# Reading a nanobody interface with a bacterial pyridoxamine 5'-phosphate oxidase domain

The target, a bacterial pyridoxamine 5'-phosphate oxidase N-terminal domain-containing protein: MNQLISKIIQHEGAATIVTYSGGEPHLTATWNSYIELDKTGQLLIPAGGYHKTESNINSGSKLIMLIASKEVAGKQGMGTGLRLTGSAVFVAEGNVFNKTKNRFNWARAVLVFTVEKIEQLI

The starting nanobody (VHH): QVQLQESGGGLVQPGGSLRLSCAASGSIQSSANVGWYRQDPGKGRELVALIASDDTTIYAGSVKGRFTISRDNAKNTVYLEMSSLKPEDTAVYYCNALRLESRGKVASFWGQGTQVTVSS

The two are predicted to dock like this:
């Protein structure tokens, strides 16, 4: 499963990020090229804005991420997409943040996404 | 700015079919992802189908094999073909477009929704 995530994010595309406030979804996005899969299997995403996303996370929302690429083989031929569900935190200090800040000077934090469920949808 | 207009909802019997349209005032090709979401009264909106800018498609498990999302770039329109409709498909269906901009900025646009009712 981490191999499939890694293959998808090696191809440029938009990843959708969903969090909830009382049943209302807040949708935002990142580029696949911004996503880093770390050695522990967490996804690291630079955060410039994402203030509503952070507010929803701090209030107990899970995070849903949709990633896709036409360049990766799926169940029915070329093209695959995953729904990733899990928990997230925003980190604004320390080594992970400093590394991200060096690569993305506009970042105020790193969204650290711990994936708990993976659904391959195609 | 992108403005989205849904159409094609209505009342249909179980097993029936409908085609929803999401027409955009601006180019959908420049949008990062376009998706259909649905909402029952008193519940949150959930993903039904998504078509990415490279035309990769993603479906909720509950609609896989019954629904097809597609894009017509010449008409700036995204479609949701719904077949084998069930009473649990009853919901307001919303179109959403997400456009990634520079420096991690994102623009999100919602349509007004169109009602789908599946009932005997």
């Amino acid at each position: 499963m981490n191999q499939l995530i890694s293959k998808i994010i090696q191809h440029e595309g938009a990843a959708t990020i969903v969090t909830y406030s009382g049943g209302e979804p807040h949708l935002t996005a990142t580029w696949n090229s911004y996503i880093e899969l770390d050695k522990t299997g967490q996804l690291l995403i630079p955060a410039g804005g994402y203030h509503k996303t952070e507010s929803n996370i701090n209030s107990g929302s899970k995070l849903i991420m949709l990633i896709a690429s036409k360049e990766v083989a799926g169940k029915q031929g070329m093209g695959t997409g995953l729904r990733l569900t899990g928990s997230a935190v925003f980190v604004a200090e320390g080594n992970v943040f400093n590394k991200t800040k060096n690569r993305f000077n506009w970042a105020r934090a790193v969204l650290v996404f711990t994936v708990e469920k993976i659904e391959q949808l195609i | 700015q992108v403005q989205l207009q849904e159409s094609g909802g209505g009342l249909v019997q179980p097993g029936g079919s409908l085609r929803l349209s999401c027409a955009a005032s601006g180019s959908i090709q420049s949008s990062a992802n376009v998706g259909w979401y649905r909402q029952d009264p008193g519940k949150g909106r959930e993903l039904v189908a998504l078509i990415a800018s490279d035309d990769t498609t993603i479906y909720a498990g509950s609609v896989k094999g019954r629904f097809t999302i597609s894009r017509d770039n010449a008409k700036n329109t995204v479609y949701l073909e719904m077949s084998s409709l069930k009473p649990e498909d009853t919901a307001v269906y919303y179109c959403n477009a997400l456009r990634l901009e520079s420096r991690g900025k994102v623009a999100s646009f919602w349509g007004q929704g169109t009602q789908v009712t599946v009932s005997s």

The site is mostly strand, including target A14, T16, L27 to W31, L66, A68 and G81. Helical Y34 and loop residues such as K70, W106 and L121 complete it. The binder meets this surface with its three CDR loops and part of its framework. Numbering is sequential along each chain, without an antibody scheme.

All structures and effects on binding here come from a model's assessment of the interface, not from measurement. Each mutant is made from, and compared with, the best design so far, called the parent.

## R103S

Q: What happens when binder R103, in CDR3, becomes serine?

A: R103S is predicted to weaken binding greatly. The long arginine side chain lies against target W106, whereas serine only grazes W106 and Y34. New backbone hydrogen bonds, from binder E101 to target W31 and binder S102 to target Y34, apparently cannot replace that packing.

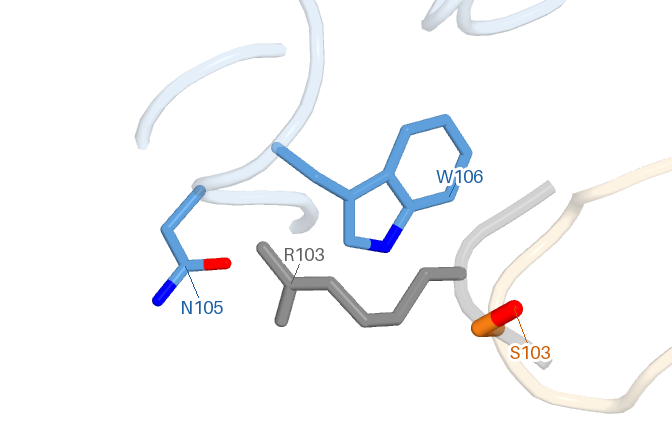
R103S beside target N105 and W106, with the old side chain gray, the new one orange and target residues blue. Here and below, any dashes link polar atoms that lie close in one sampled model; only those that persist from model to model count as bonds in the text.

## I58K and E101L

Q: How does a mutant with I58K in CDR2 and E101L in CDR3 fare?

A: Predicted binding is far weaker, and the model cannot place the binder reliably. In the parent, I58 rests on target A68, G81 and L121, while E101 only brushes target W31. Putting a charge on that nonpolar patch is a plausible cause, but neither change is tested alone.

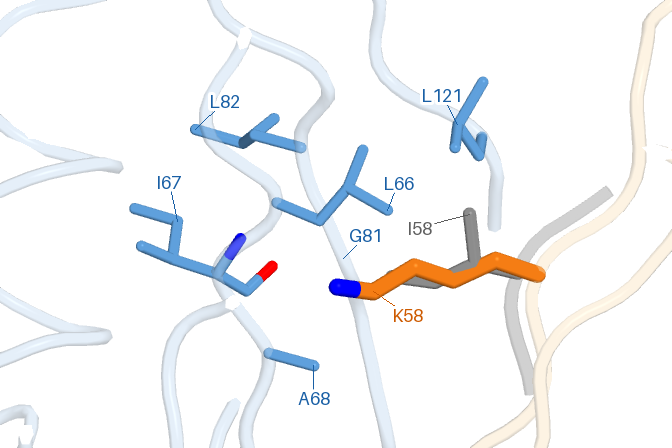
I58K with target L66, I67, A68, G81, L82 and L121.

## I58V and V106I

Q: What follows from the conservative pair I58V in CDR2 and V106I in CDR3?

A: Computed binding goes down sharply. The shorter valine at 58 keeps target L121 but loses A68 and G81, while isoleucine at binder position 106 meets target T28 and A29 as before. Lost reach at 58 is the visible difference, though the extra bulk at 106 may also matter.

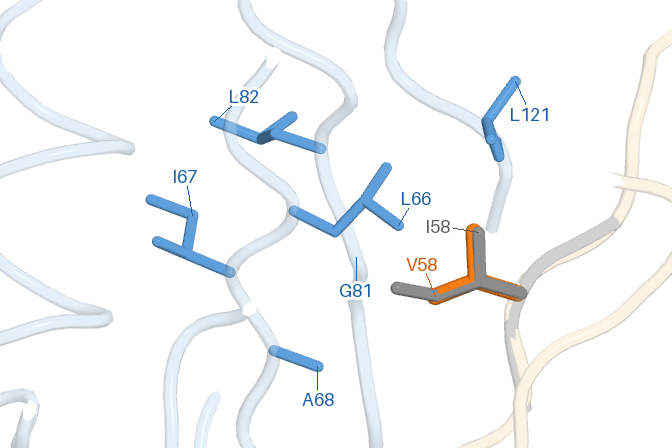
I58V with target L66, I67, A68, G81, L82 and L121.

## D54G and R103S

Q: What is the effect of combining D54G, in CDR2, with R103S?

A: The pair is predicted to be highly damaging. Binder D54 lies against target K70 and hydrogen-bonds with it; glycine keeps only faint contact, and S103 again gives up packing against W106. The binder shifts, gaining some contacts but losing the hydrogen bonds from its N33 to target A14 and its R45 to target Y20. Since R103S is costly alone, the share of D54G is unclear.

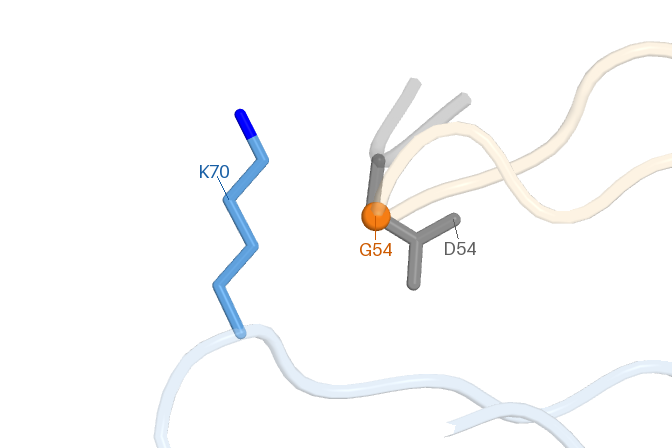
D54G near target K70, with the old binder laid onto the new pose.

## I58L

Q: What does leucine do in place of binder I58?

A: I58L is predicted to strengthen binding. Leucine retains target A68, G81 and L121 and also reaches I122. It has the same size as isoleucine but branches farther from the backbone, which probably suits this nonpolar patch. The mutant becomes the parent.

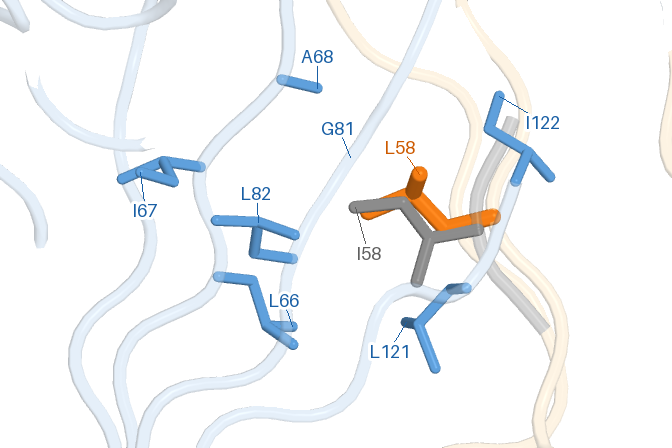
I58L with target L66, I67, A68, G81, L82, L121 and I122.

## L98A

Q: What happens when L98, in CDR3, is shortened to alanine?

A: L98A is predicted to be strongly deleterious, and no dependable pose emerges. In the parent, leucine covers target T16, L27 and T28 on the strand surface. A lone methyl group presumably leaves that space unfilled.

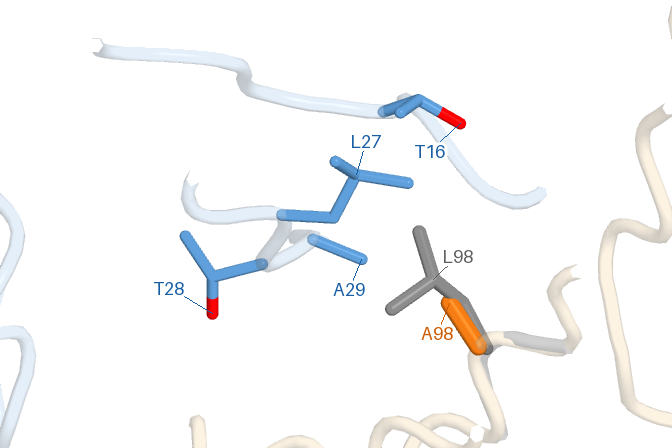
L98A with target T16, L27, T28 and A29.

## L100F

Q: How does phenylalanine fare in place of L100, in CDR3?

A: Predicted binding is weaker. The ring meets target A14, A29, T30 and W31, just as leucine does. Elsewhere, binder T56 gains packing against target K70, while hydrogen bonds from binder R45 to target G23 and binder K64 to target L121 disappear. The ring may fit less comfortably, but its contacts do not show why.

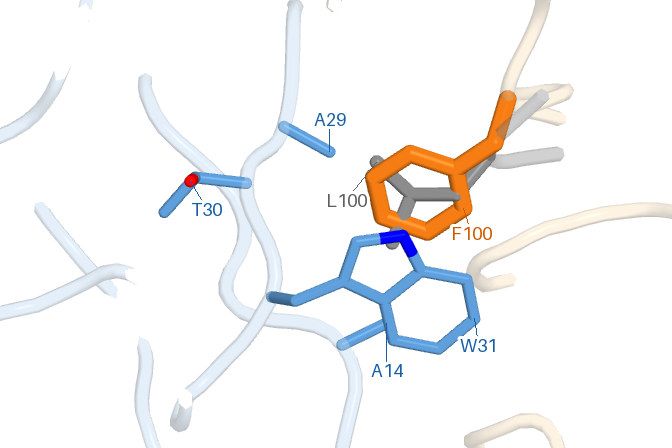
L100F with target A14, A29, T30 and W31.

## L100Y

Q: What does tyrosine do at binder position 100?

A: L100Y is predicted to weaken binding severely, leaving the pose uncertain. Tyrosine adds a hydroxyl to the phenylalanine ring. The largely nonpolar spot that leucine occupies, by target A14, A29 and W31, may offer it neither room nor a partner.

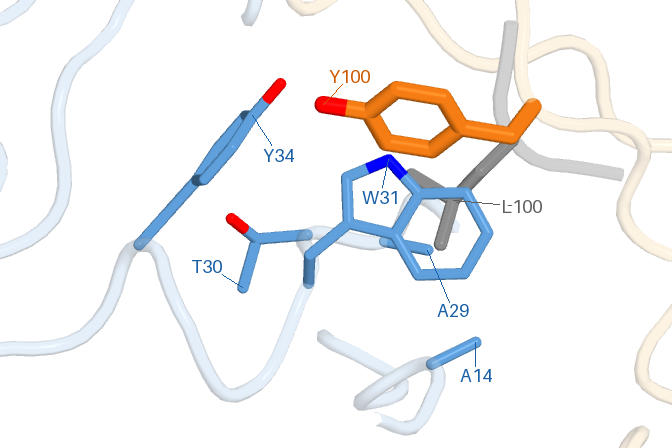
L100Y with target A14, A29, T30, W31 and Y34.

## D55N

Q: What comes of removing the charge at binder D55, in CDR2?

A: D55N is predicted to be neutral, and the parent stays. Aspartate and asparagine both merely skim target K70, so this charge seems to contribute little. The R45–G23 and K64–L121 hydrogen bonds vanish here too, which suggests that their loss does not explain L100F.

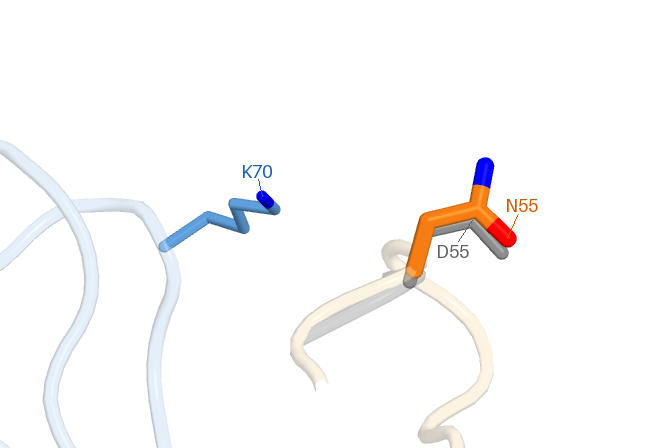
D55N near target K70.

## L98Y

Q: How does the design respond to tyrosine at binder position 98?

A: Computed binding goes down steeply, with no trustworthy placement of the binder. A large, polar-tipped ring probably cannot sit where leucine meets target T16, L27 and T28. Taken with L98A, this points to a need for a medium-sized nonpolar side chain.

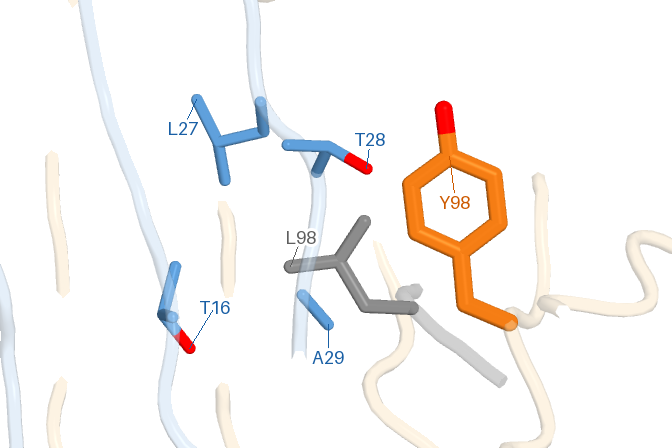
L98Y with target T16, L27, T28 and A29.

## G104V

Q: What happens when G104, in CDR3, becomes valine?

A: G104V is predicted to be damaging. Glycine makes only glancing contact with target Y34 and W106; valine presses against W106, and binder L98 gains target A29. However, binder R45 loses its hydrogen bond to target G23 and its salt bridge to E24. Branching next to the backbone might strain the loop, but the contacts leave the cause open.

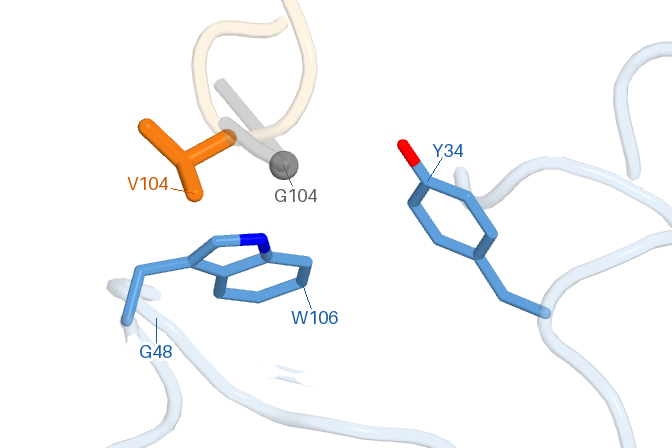
G104V with target Y34, G48 and W106.

## D54S and S102R

Q: What is the result of D54S in CDR2 together with S102R in CDR3?

A: Predicted binding is much weaker. Serine at 54 loses the packing and hydrogen bond with target K70 and only skirts A68. The N33–A14 and K64–L121 hydrogen bonds also go. Position 102 has no lasting target contact as either residue, so suspicion falls on D54S, though this mutant cannot separate the changes.

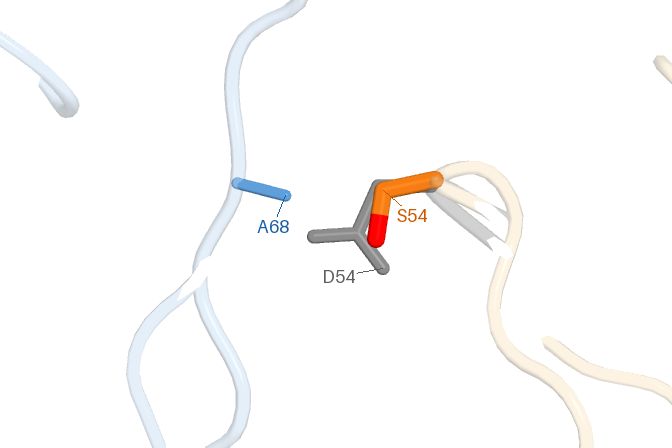
D54S near target A68, with the old binder laid onto the new pose.

## Y59I and G104F

Q: How do Y59I in CDR2 and G104F in CDR3 fare together?

A: The pair is predicted to be beneficial. Position 59 stays at the fringe of target L121, while F104 settles against target W106 and G48. The R103 backbone gains a hydrogen bond to target Y34, and L98 picks up A29. Binder L58 loses A68 and I122, and the R45–E24 salt bridge breaks.

A flat ring reaching G48 may provide what valine does not, although the contribution of Y59I is not isolated. Both changes join I58L in the new parent.

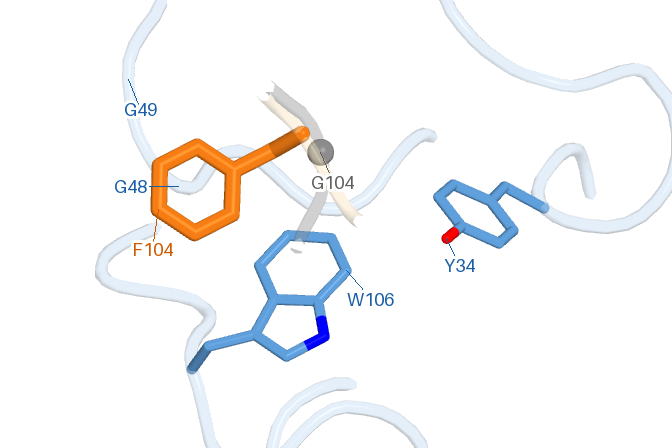
G104F with target Y34, G48, G49 and W106.

## L100R

Q: What does arginine do in place of binder L100?

A: L100R is predicted to be highly deleterious, and the model finds no convincing pose. A long, charged side chain likely suits the patch of target A14, A29, T30 and W31 poorly. Every replacement tried here is bulkier than leucine, and the polar ones fare worst.

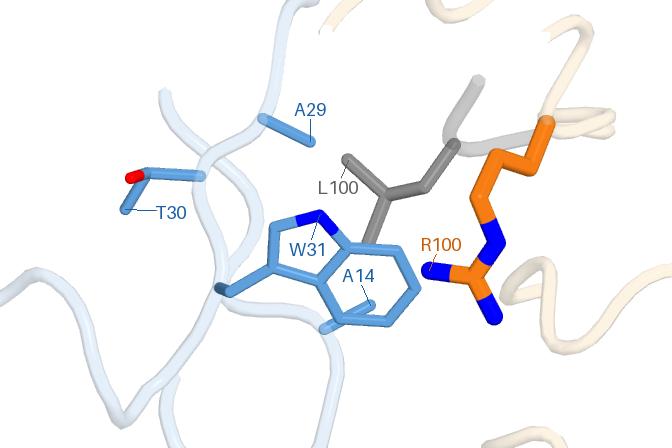
L100R with target A14, A29, T30 and W31, the mutant laid onto the earlier design's pose.

## D54S

Q: What does D54S do on its own in the current parent?

A: Computed binding goes down by a wide margin. Serine only brushes target A68, S69 and K70, losing aspartate's packing against K70 and its hydrogen bond to that residue's backbone. The N33–A14 hydrogen bond and L98–A29 contact also disappear. This change is costly without S102R, perhaps because D54 holds CDR2 in position.

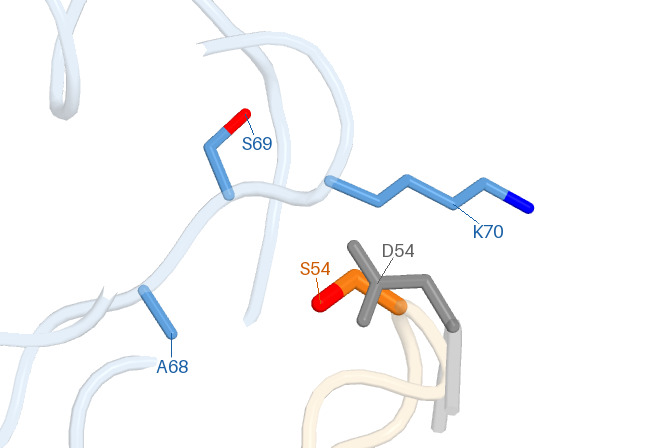
D54S with target A68, S69 and K70.

## What this target wants

The best design carries I58L, Y59I and G104F, and its predicted binding is far stronger than that of the starting nanobody: QVQLQESGGGLVQPGGSLRLSCAASGSIQSSANVGWYRQDPGKGRELVALIASDDTTLIAGSVKGRFTISRDNAKNTVYLEMSSLKPEDTAVYYCNALRLESRFKVASFWGQGTQVTVSS

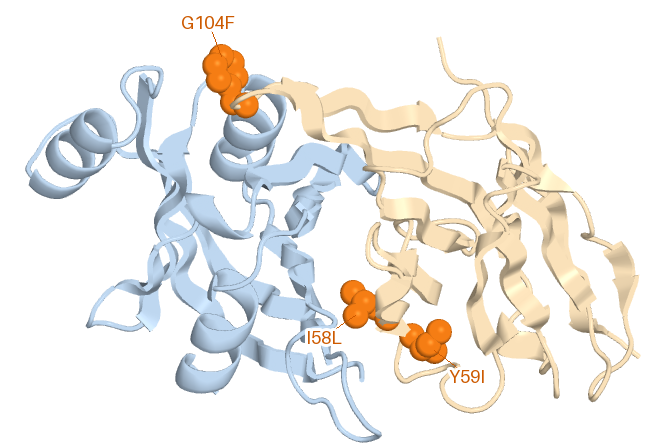
The final complex, with the target pale blue, the binder pale orange and side chains that differ from the start as orange spheres.

The predictions favor medium-sized nonpolar side chains on the target's strands: binder L98 over T16 and L27 to A29, L100 by A14 and A29 to W31, and L58 against G81 and L121. Around the target's loops, they favor D54 at K70 and a long side chain, R103, against W106. F104 adds an aromatic ring by W106 and G48, with support that comes only in company with Y59I.

Other binder contacts persist without being tested. N33 hydrogen-bonds to target A14 and T16, T56 to K70, and R45 to Y20 and G23. Y37, N96 and W110 gather around target L27, and L47 covers L66.

The charge at binder position 55 appears dispensable. The predictions argue against alanine or tyrosine at 98, rings or arginine at 100, serine at 54 or 103, and valine at 104. Lysine and valine at 58 are also suspect, though each is seen only alongside another change.